# Design review: a minibinder for a Myrtoideae TPD1 homolog

The starting design was a 64-residue minibinder that laid a four-stranded sheet against its target, TPD1 protein homolog 1-like from Myrtoideae. Every structure and outcome here came from computation, and none was measured in a laboratory.

Target sequence: MAVFSHRRLVLHGSSSECTNRDISISQSRDSSSSGIPQFIVQIVNTCAAPRCSPSGIHLHCGWFASARVVNPRRFKRLSYDDCLVNGGEALNPSQIVRFTYSNSFMYPLVFKYAKFC

Starting binder: MEIESARLIALDDFYDKDHGGERRLVTVYRARLKSGEIVFVNVLFRVEGESLRVLRYKVIPENQ

This is the structural model for those sequences.
């Protein structure tokens, strides 16, 4: 499944490798007052290793659905609990994948796996 | 539990790579039960021609 190194296993804190801890997924509710709530999702690569950018990033997305279309190049469902980020393209440290979705509640979106270098 | 009324509020139409690319829908309904309680009903469907087959569902109370 997903292959990544645990931060505790790298005791001296070398930043030459990217791990799953370097894929930051955050959500916040947009303060919209016009009907169905909107949520802003940001997915960021925080890895300091510029020679390596994770690609094929997949999230656990469960029951995810939206009243408004989400750009499939940014976030696309592949199966019930498998959603693809950035069309599978590498996410460079300067890149932010951002999209919004509309629903009555916020979905947990959790790292599933990626190709690290 | 009996549903008095329901409204579709969100959906996600896809071709499921884990099941040979078959077409499926994830849907969310906001439903009022005859008890007066509001719930969200999540339903996963397989698209079968002009009909839908329920594969899975989950009910979440609105104020949970």
């Amino acid at each position: 499944m997903a292959v990544f190194s645990h931060r505790r296993l790298v005791l001296h804190g070398s930043s030459s490798e990217c791990t799953n801890r370097d894929i930051s997924i955050s959500q916040s509710r947009d303060s919209s007052s016009s009907g169905i709530p909107q949520f802003i999702v940001q997915i960021v690569n925080t890895c300091a290793a510029p020679r390596c950018s994770p690609s094929g990033i997949h999230l656990h997305c469960g029951w995810f659905a939206s009243a408004r279309v989400v750009n499939p190049r940014r976030f696309k469902r592949l199966s019930y609990d498998d959603c693809l980020v950035n069309g599978g393209e590498a996410l460079n440290p300067s890149q932010i994948v951002r999209f919004t979705y509309s629903n009555s509640f916020m979905y947990p979106l959790v790292f599933k796996y990626a190709k690290f270098c | 539990m009996e549903i008095e009324s329901a409204r579709l509020i969100a959906l996600d139409d896809f071709y499921d790579k884990d099941h040979g690319g078959e077409r499926r829908l994830v849907t969310v309904y906001r439903a009022r039960l005859k008890s007066g309680e509001i719930v969200f009903v999540n339903v996963l469907f397989r698209v079968e021609g002009e009909s839908l087959r329920v594969l899975r569902y989950k009910v979440i109370p609105e104020n949970q």

The binder's first strand ran from Ala10, against the target's Ala65 and Ser66, through Asp12, salt-bridged to target Arg77, to Phe14 and Asp16 near target Ser79. In the following loop, Lys17 and Asp18 hydrogen-bonded to the target's Leu78 and Ser79, respectively. Binder residues Val26, Asn42, Leu44, Arg56 and Lys58 gathered around target Trp63, while Phe40 lay against the target's Ser104 and Phe105.

All mutations were made in the binder, on the best design so far, called the template.

## Trial 1: Ala10Val

Ala10, on the first strand, sat against the target's Ala65 and Ser66. What Ala10Val produced was much weaker predicted binding. No reliable pose emerged, perhaps because a branched side chain could not fit so close to the target loop.

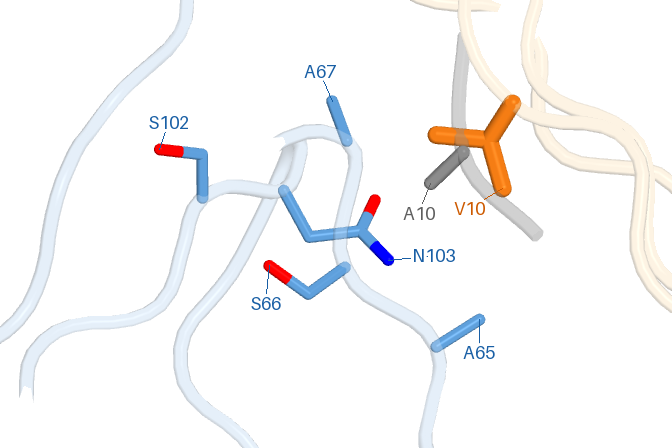
Ala10Val near target Ala65 and Ser66, with the old side chain gray, the new one orange and target residues blue. In every panel, a dashed line is a polar contact in that particular model; the text counts only contacts that most of the models share.

## Trial 2: Asp16Ser

Asp16, late in the first strand, rested on target Ser79. The model said Asp16Ser greatly weakened the interface. The binder's placement became uncertain, suggesting that a small hydroxyl was no substitute for the carboxylate.

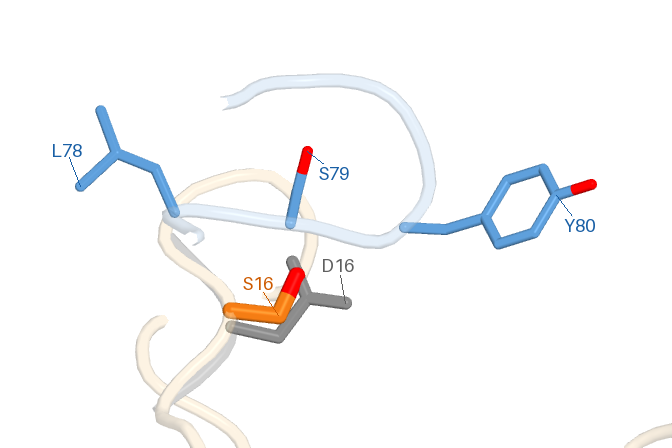
Asp16Ser overlaid on the earlier pose, beside target Leu78, Ser79 and Tyr80.

## Trial 3: Val43Ala

Val43, on the third strand, only grazed target Trp63. With Val43Ala, the binder was predicted to grip better, and this became the template. Ala43 remained marginal to the interface, but neighboring Asn42 gained a hydrogen bond to target Tyr107. The smaller side chain may have let the strand settle differently.

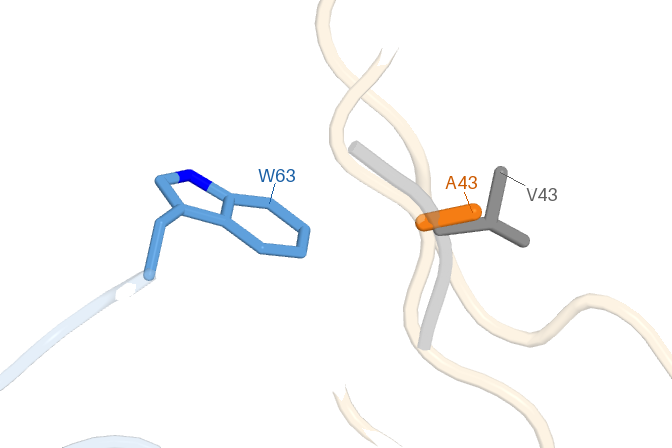
Val43Ala with target Trp63.

## Trial 4: Ile9Val

Ile9, on the first strand, brushed the target's Ile36, Ala67, Asn103 and Ser104. Carrying Ile9Val, the modelled complex appeared far less stable than the template. Val9 kept only a faint touch on Ala67, and the bond from Asn42 to target Tyr107 disappeared. In this template, losing a methyl group may have loosened the seating, although such light contacts hardly explained so large a drop.

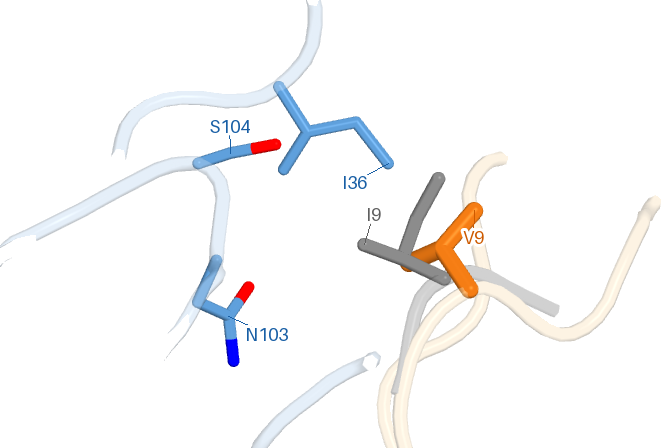
Ile9Val near target Ile36, Asn103 and Ser104.

## Trial 5: Asp16Leu

Leucine replaced the aspartate lying against target Ser79. The Asp16Leu change seemed to hurt predicted binding badly. No dependable pose remained, and a hydrocarbon side chain probably suited this polar spot poorly.

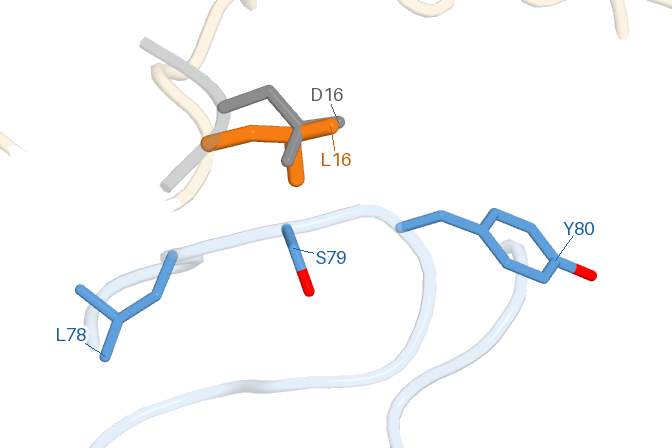
Asp16Leu overlaid on the earlier pose, near target Leu78, Ser79 and Tyr80.

## Trial 6: Ala10Ser

This mutation added a hydroxyl to the methyl group facing the target's Ala65 and Ser66. The computed expectation was that Ala10Ser weakened binding. Ser10 kept both contacts, reached target Ala67 and hydrogen-bonded to target Asn103, but Asn42 lost its bond to Tyr107. As with valine, anything larger than alanine may have crowded the site, and a new hydrogen bond did not compensate.

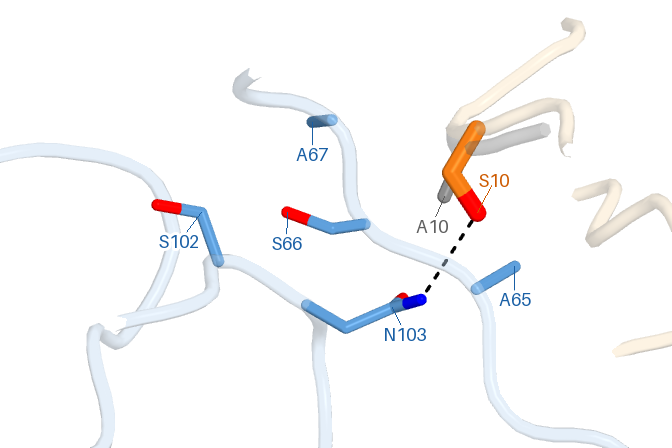
Ala10Ser among target Ala65, Ser66, Ala67 and Asn103.

## Trial 7: Leu44Asn

Leu44, on the third strand, leaned on target Trp63. Leu44Asn produced far weaker predicted binding. The binder could not be placed with confidence, plausibly because a polar amide made a poor cover for the indole ring.

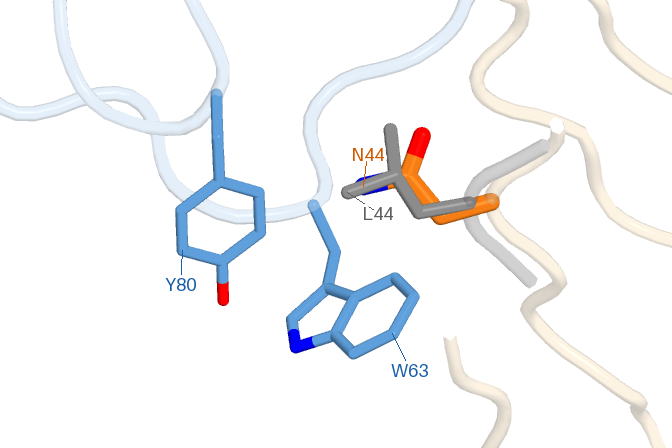
Leu44Asn beside target Trp63 and Tyr80.

## Trial 8: Val28Phe and Ala43Glu

Val28, on the second strand, lightly touched the target's Ala65, Asn103 and Tyr107, and Ala43 skimmed Trp63. According to the model, the pair severely weakened the interface, leaving no convincing pose. Either the bulky ring or the new charge could have been responsible.

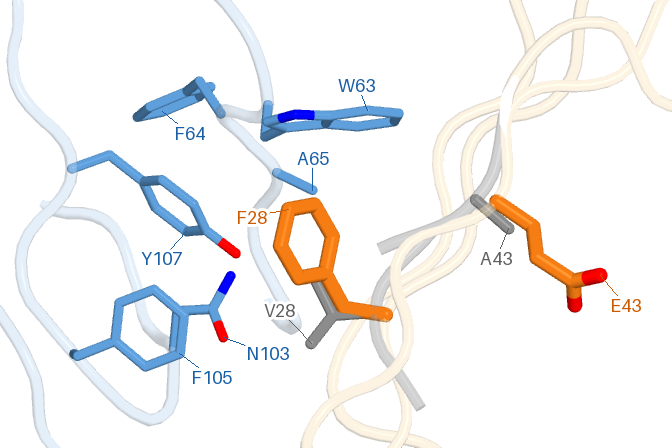
Val28Phe and Ala43Glu overlaid on the earlier pose, near target Trp63, Ala65, Asn103 and Tyr107.

## Trial 9: Asp16Asn

Asparagine kept the shape of the aspartate against target Ser79 while removing its charge. With Asp16Asn, the predicted grip was much worse. The pose was again unresolved. Together with serine and leucine, this pointed to a need for the carboxylate, though the contacts did not show why.

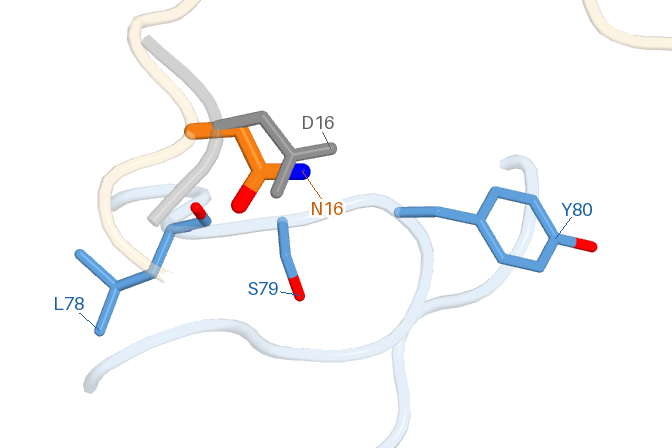
Asp16Asn overlaid on the earlier pose, next to target Leu78, Ser79 and Tyr80.

## Trial 10: Asn42Leu

Asn42, on the third strand, lay against target Trp63 and hydrogen-bonded to target Tyr107. Carrying Asn42Leu, the modelled complex appeared far more stable, and it became the template. Leu42 gave up the hydrogen bond but contacted both Trp63 and Phe105, and binder Val28 now also met Phe105. Filling the space between two aromatic rings with a nonpolar side chain was probably worth more than the polar bond.

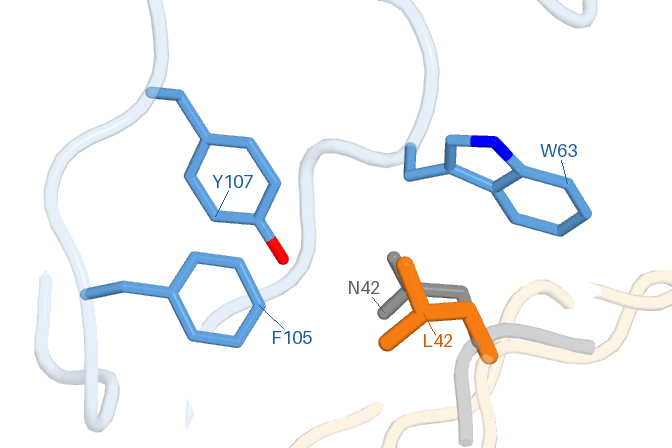
Asn42Leu with target Trp63, Phe105 and Tyr107.

## Trial 11: Val26Leu and Ala43Val

Val26, on the second strand, contacted the target's Trp63 and Arg77, while Ala43 was only just in reach of Trp63. The two changes seemed to do little to predicted binding, so the template stayed. Leu26 kept Trp63 and traded Arg77 for Tyr80, and Val43 remained peripheral. Position 26 apparently accepted a larger aliphatic residue, though opposing effects could have cancelled.

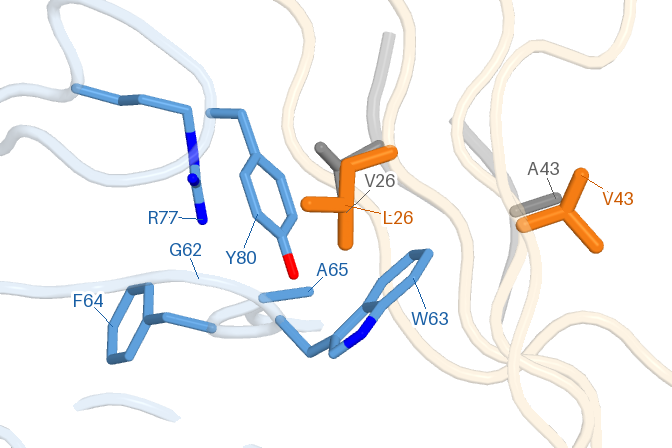
Val26Leu and Ala43Val near target Trp63, Arg77 and Tyr80.

## Trial 12: Ala10Arg and Asp12Glu

Ala10 faced the target's Ala65 and Ser66, and Asp12 touched Ala65 and formed the salt bridge with Arg77. The pair was expected to weaken binding sharply, and it yielded no trustworthy pose. Arginine was a likely misfit where even serine had cost something, but the longer acid was not tested alone.

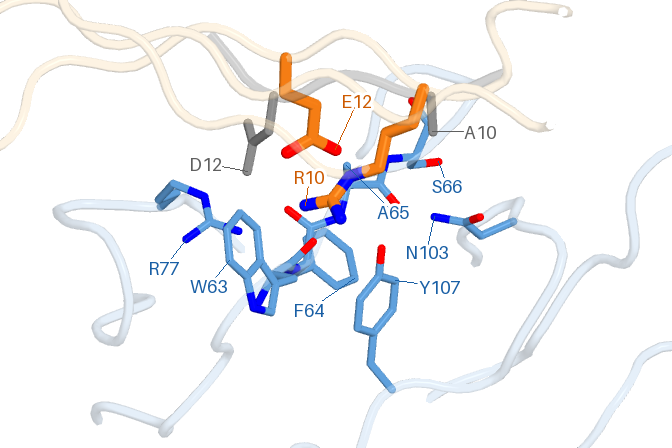
Ala10Arg and Asp12Glu overlaid on the earlier pose, near target Ala65, Ser66 and Arg77.

## Trial 13: Asp16Glu

Glutamate preserved the charge beside target Ser79 and added a methylene. What Asp16Glu produced was weaker predicted binding. Unlike the neutral replacements, it retained a pose and still touched Ser79, but binder Asp18 lost its contact and hydrogen bond with that residue. The charge may have sustained the arrangement while the extra length disturbed the loop.

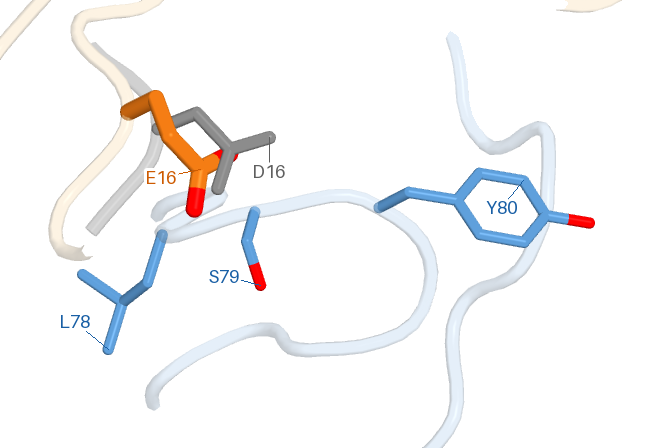
Asp16Glu beside target Leu78, Ser79 and Tyr80.

## Trial 14: Val26Lys

Lysine replaced the valine that met the target's Trp63 and Arg77. The model said Val26Lys greatly weakened the interface, and no clear placement survived. Since leucine had been tolerated in a pair, the likelier problem was a positive charge on a nonpolar patch next to Arg77.

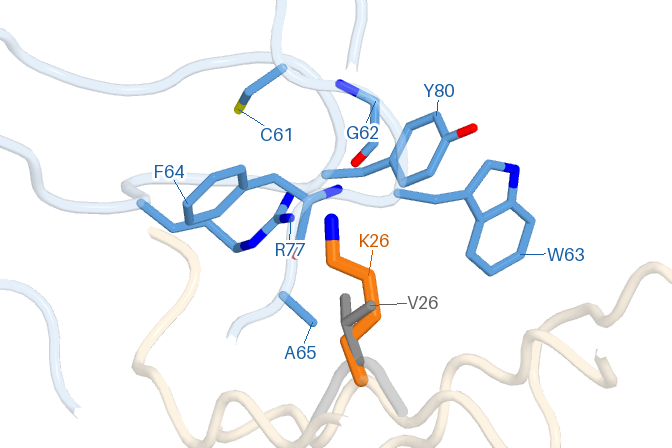
Val26Lys overlaid on the earlier pose, near target Trp63, Arg77 and Tyr80.

## Trial 15: Leu11His and Arg56Phe

Leu11, on the first strand, made a backbone hydrogen bond with target Ser66. Arg56, on the fourth, lay against the target's Trp63 and Tyr80. With both mutations, the binder was predicted to grip far worse. It shifted, leaving His11 grazing target Ile96, Phe56 against target Ser28, and Lys58 away from Trp63. Both original anchors were lost, and neither mutation could be singled out.

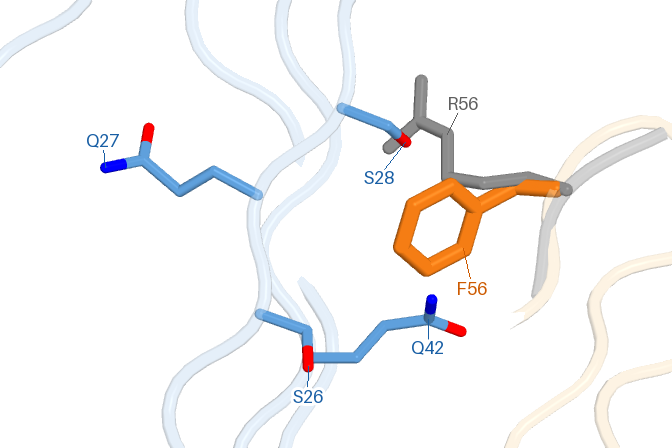
Arg56Phe with the old binder overlaid on the new pose, near target Ser26, Gln27, Ser28 and Gln42.

## Trial 16: Asp12Thr and Lys17Arg

Asp12 touched target Ala65 and paired with Arg77. Loop residue Lys17 rested on target Leu78, bonded to its backbone and, in this template, formed a salt bridge with target Asp82. Carrying both mutations, the modelled complex appeared much less stable. Thr12 kept only Ala65, and Arg17 held Leu78 but not Asp82. Losing the salt bridges probably mattered, though their shares could not be separated.

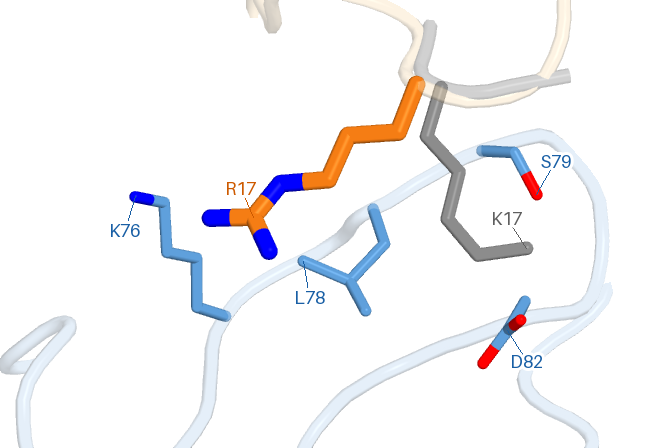
Lys17Arg near target Lys76, Leu78, Ser79 and Asp82.

## Trial 17: Ala10Thr and Asp12Phe

These mutations replaced the alanine against the target's Ala65 and Ser66 and the aspartate paired with Arg77. Together they seemed to hurt predicted binding severely, giving no credible pose. Threonine was branched like the earlier valine, and phenylalanine could not form the salt bridge, so either might have sufficed.

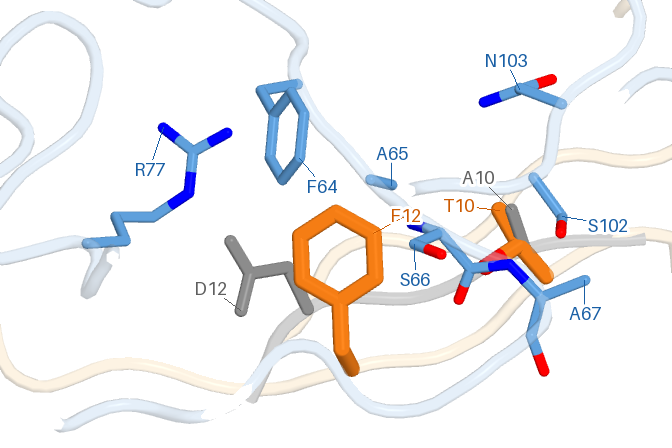
Ala10Thr and Asp12Phe overlaid on the earlier pose, near target Ala65, Ser66 and Arg77.

## Trial 18: Phe14Asn

Phe14, on the first strand, spread across the target's Arg77, Leu78 and Ser79. Phe14Asn was expected to weaken binding greatly. The binder no longer had a well-defined position, presumably because a small amide could not replace the ring's broad contact with that target strand.

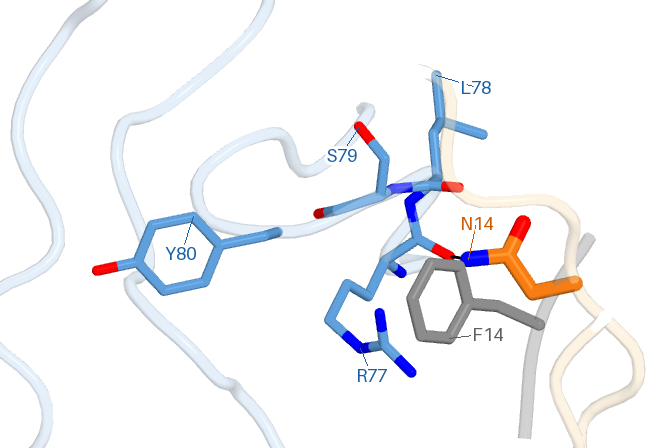
Phe14Asn beside target Arg77, Leu78, Ser79 and Tyr80.

## Trial 19: Ile9Val and Leu11Gln

Ile9 had made only glancing contacts around target Ile36, and Leu11 bonded through its backbone to target Ser66. What the pair produced was tighter predicted binding, and it became the template. Val9 now sat against Ile36, while Gln11 preserved the backbone bond. Ile9Val alone had fared badly, but that was before Asn42Leu, so the difference could have come from Gln11, Leu42 or both.

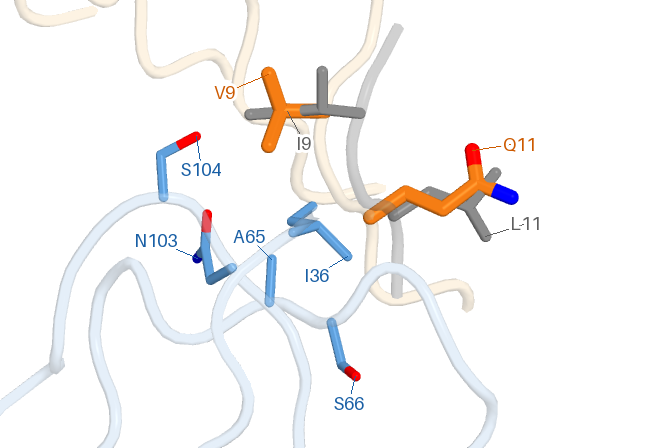
Ile9Val and Leu11Gln near target Ile36, Ala65 and Ser66.

## The final design

The best design carried Ile9Val, Leu11Gln, Asn42Leu and Val43Ala. Its interface was modelled with confidence, and its predicted binding was far better than that of the start.

Final binder: MEIESARLVAQDDFYDKDHGGERRLVTVYRARLKSGEIVFVLALFRVEGESLRVLRYKVIPENQ

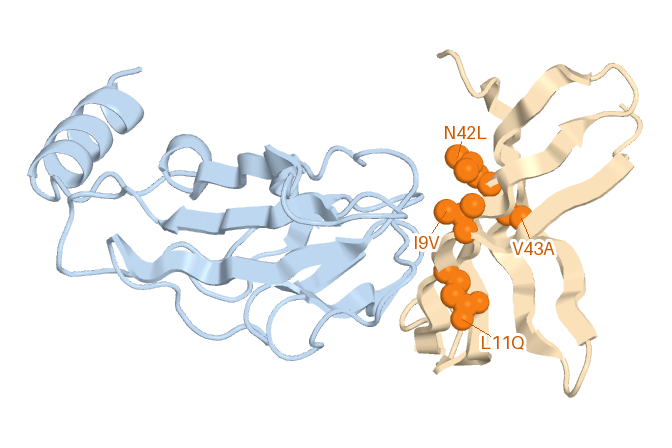
The final complex, with the target pale blue, the binder pale orange and side chains that differ from the start as orange spheres.

## What the predictions favored

The predictions favored nonpolar cover for the target's Trp63 and Phe105. On the binder, that meant leucine at 42 and 44 and an aliphatic residue at 26, supported by Val28, Phe40, Arg56 and Lys58. Asparagine at 42 or 44 and lysine at 26 did much worse.

Along the target's Arg77 to Ser79, they favored the binder's aromatic Phe14 and the short acid Asp16, with Lys17 and Asp18 supplying hydrogen bonds. Every replacement at 16 lost ground, especially the neutral ones. The salt bridge from Asp12 to Arg77 looked worth keeping, although position 12 was only changed in pairs.

Near the target's Ala65 and Ser66, they favored alanine at binder position 10, with anything larger best avoided, and an intact backbone bond from position 11. Val9 with Gln11, and Ala43, belonged to the best design, but the effects at 9 and 43 appeared to depend on the surrounding sequence.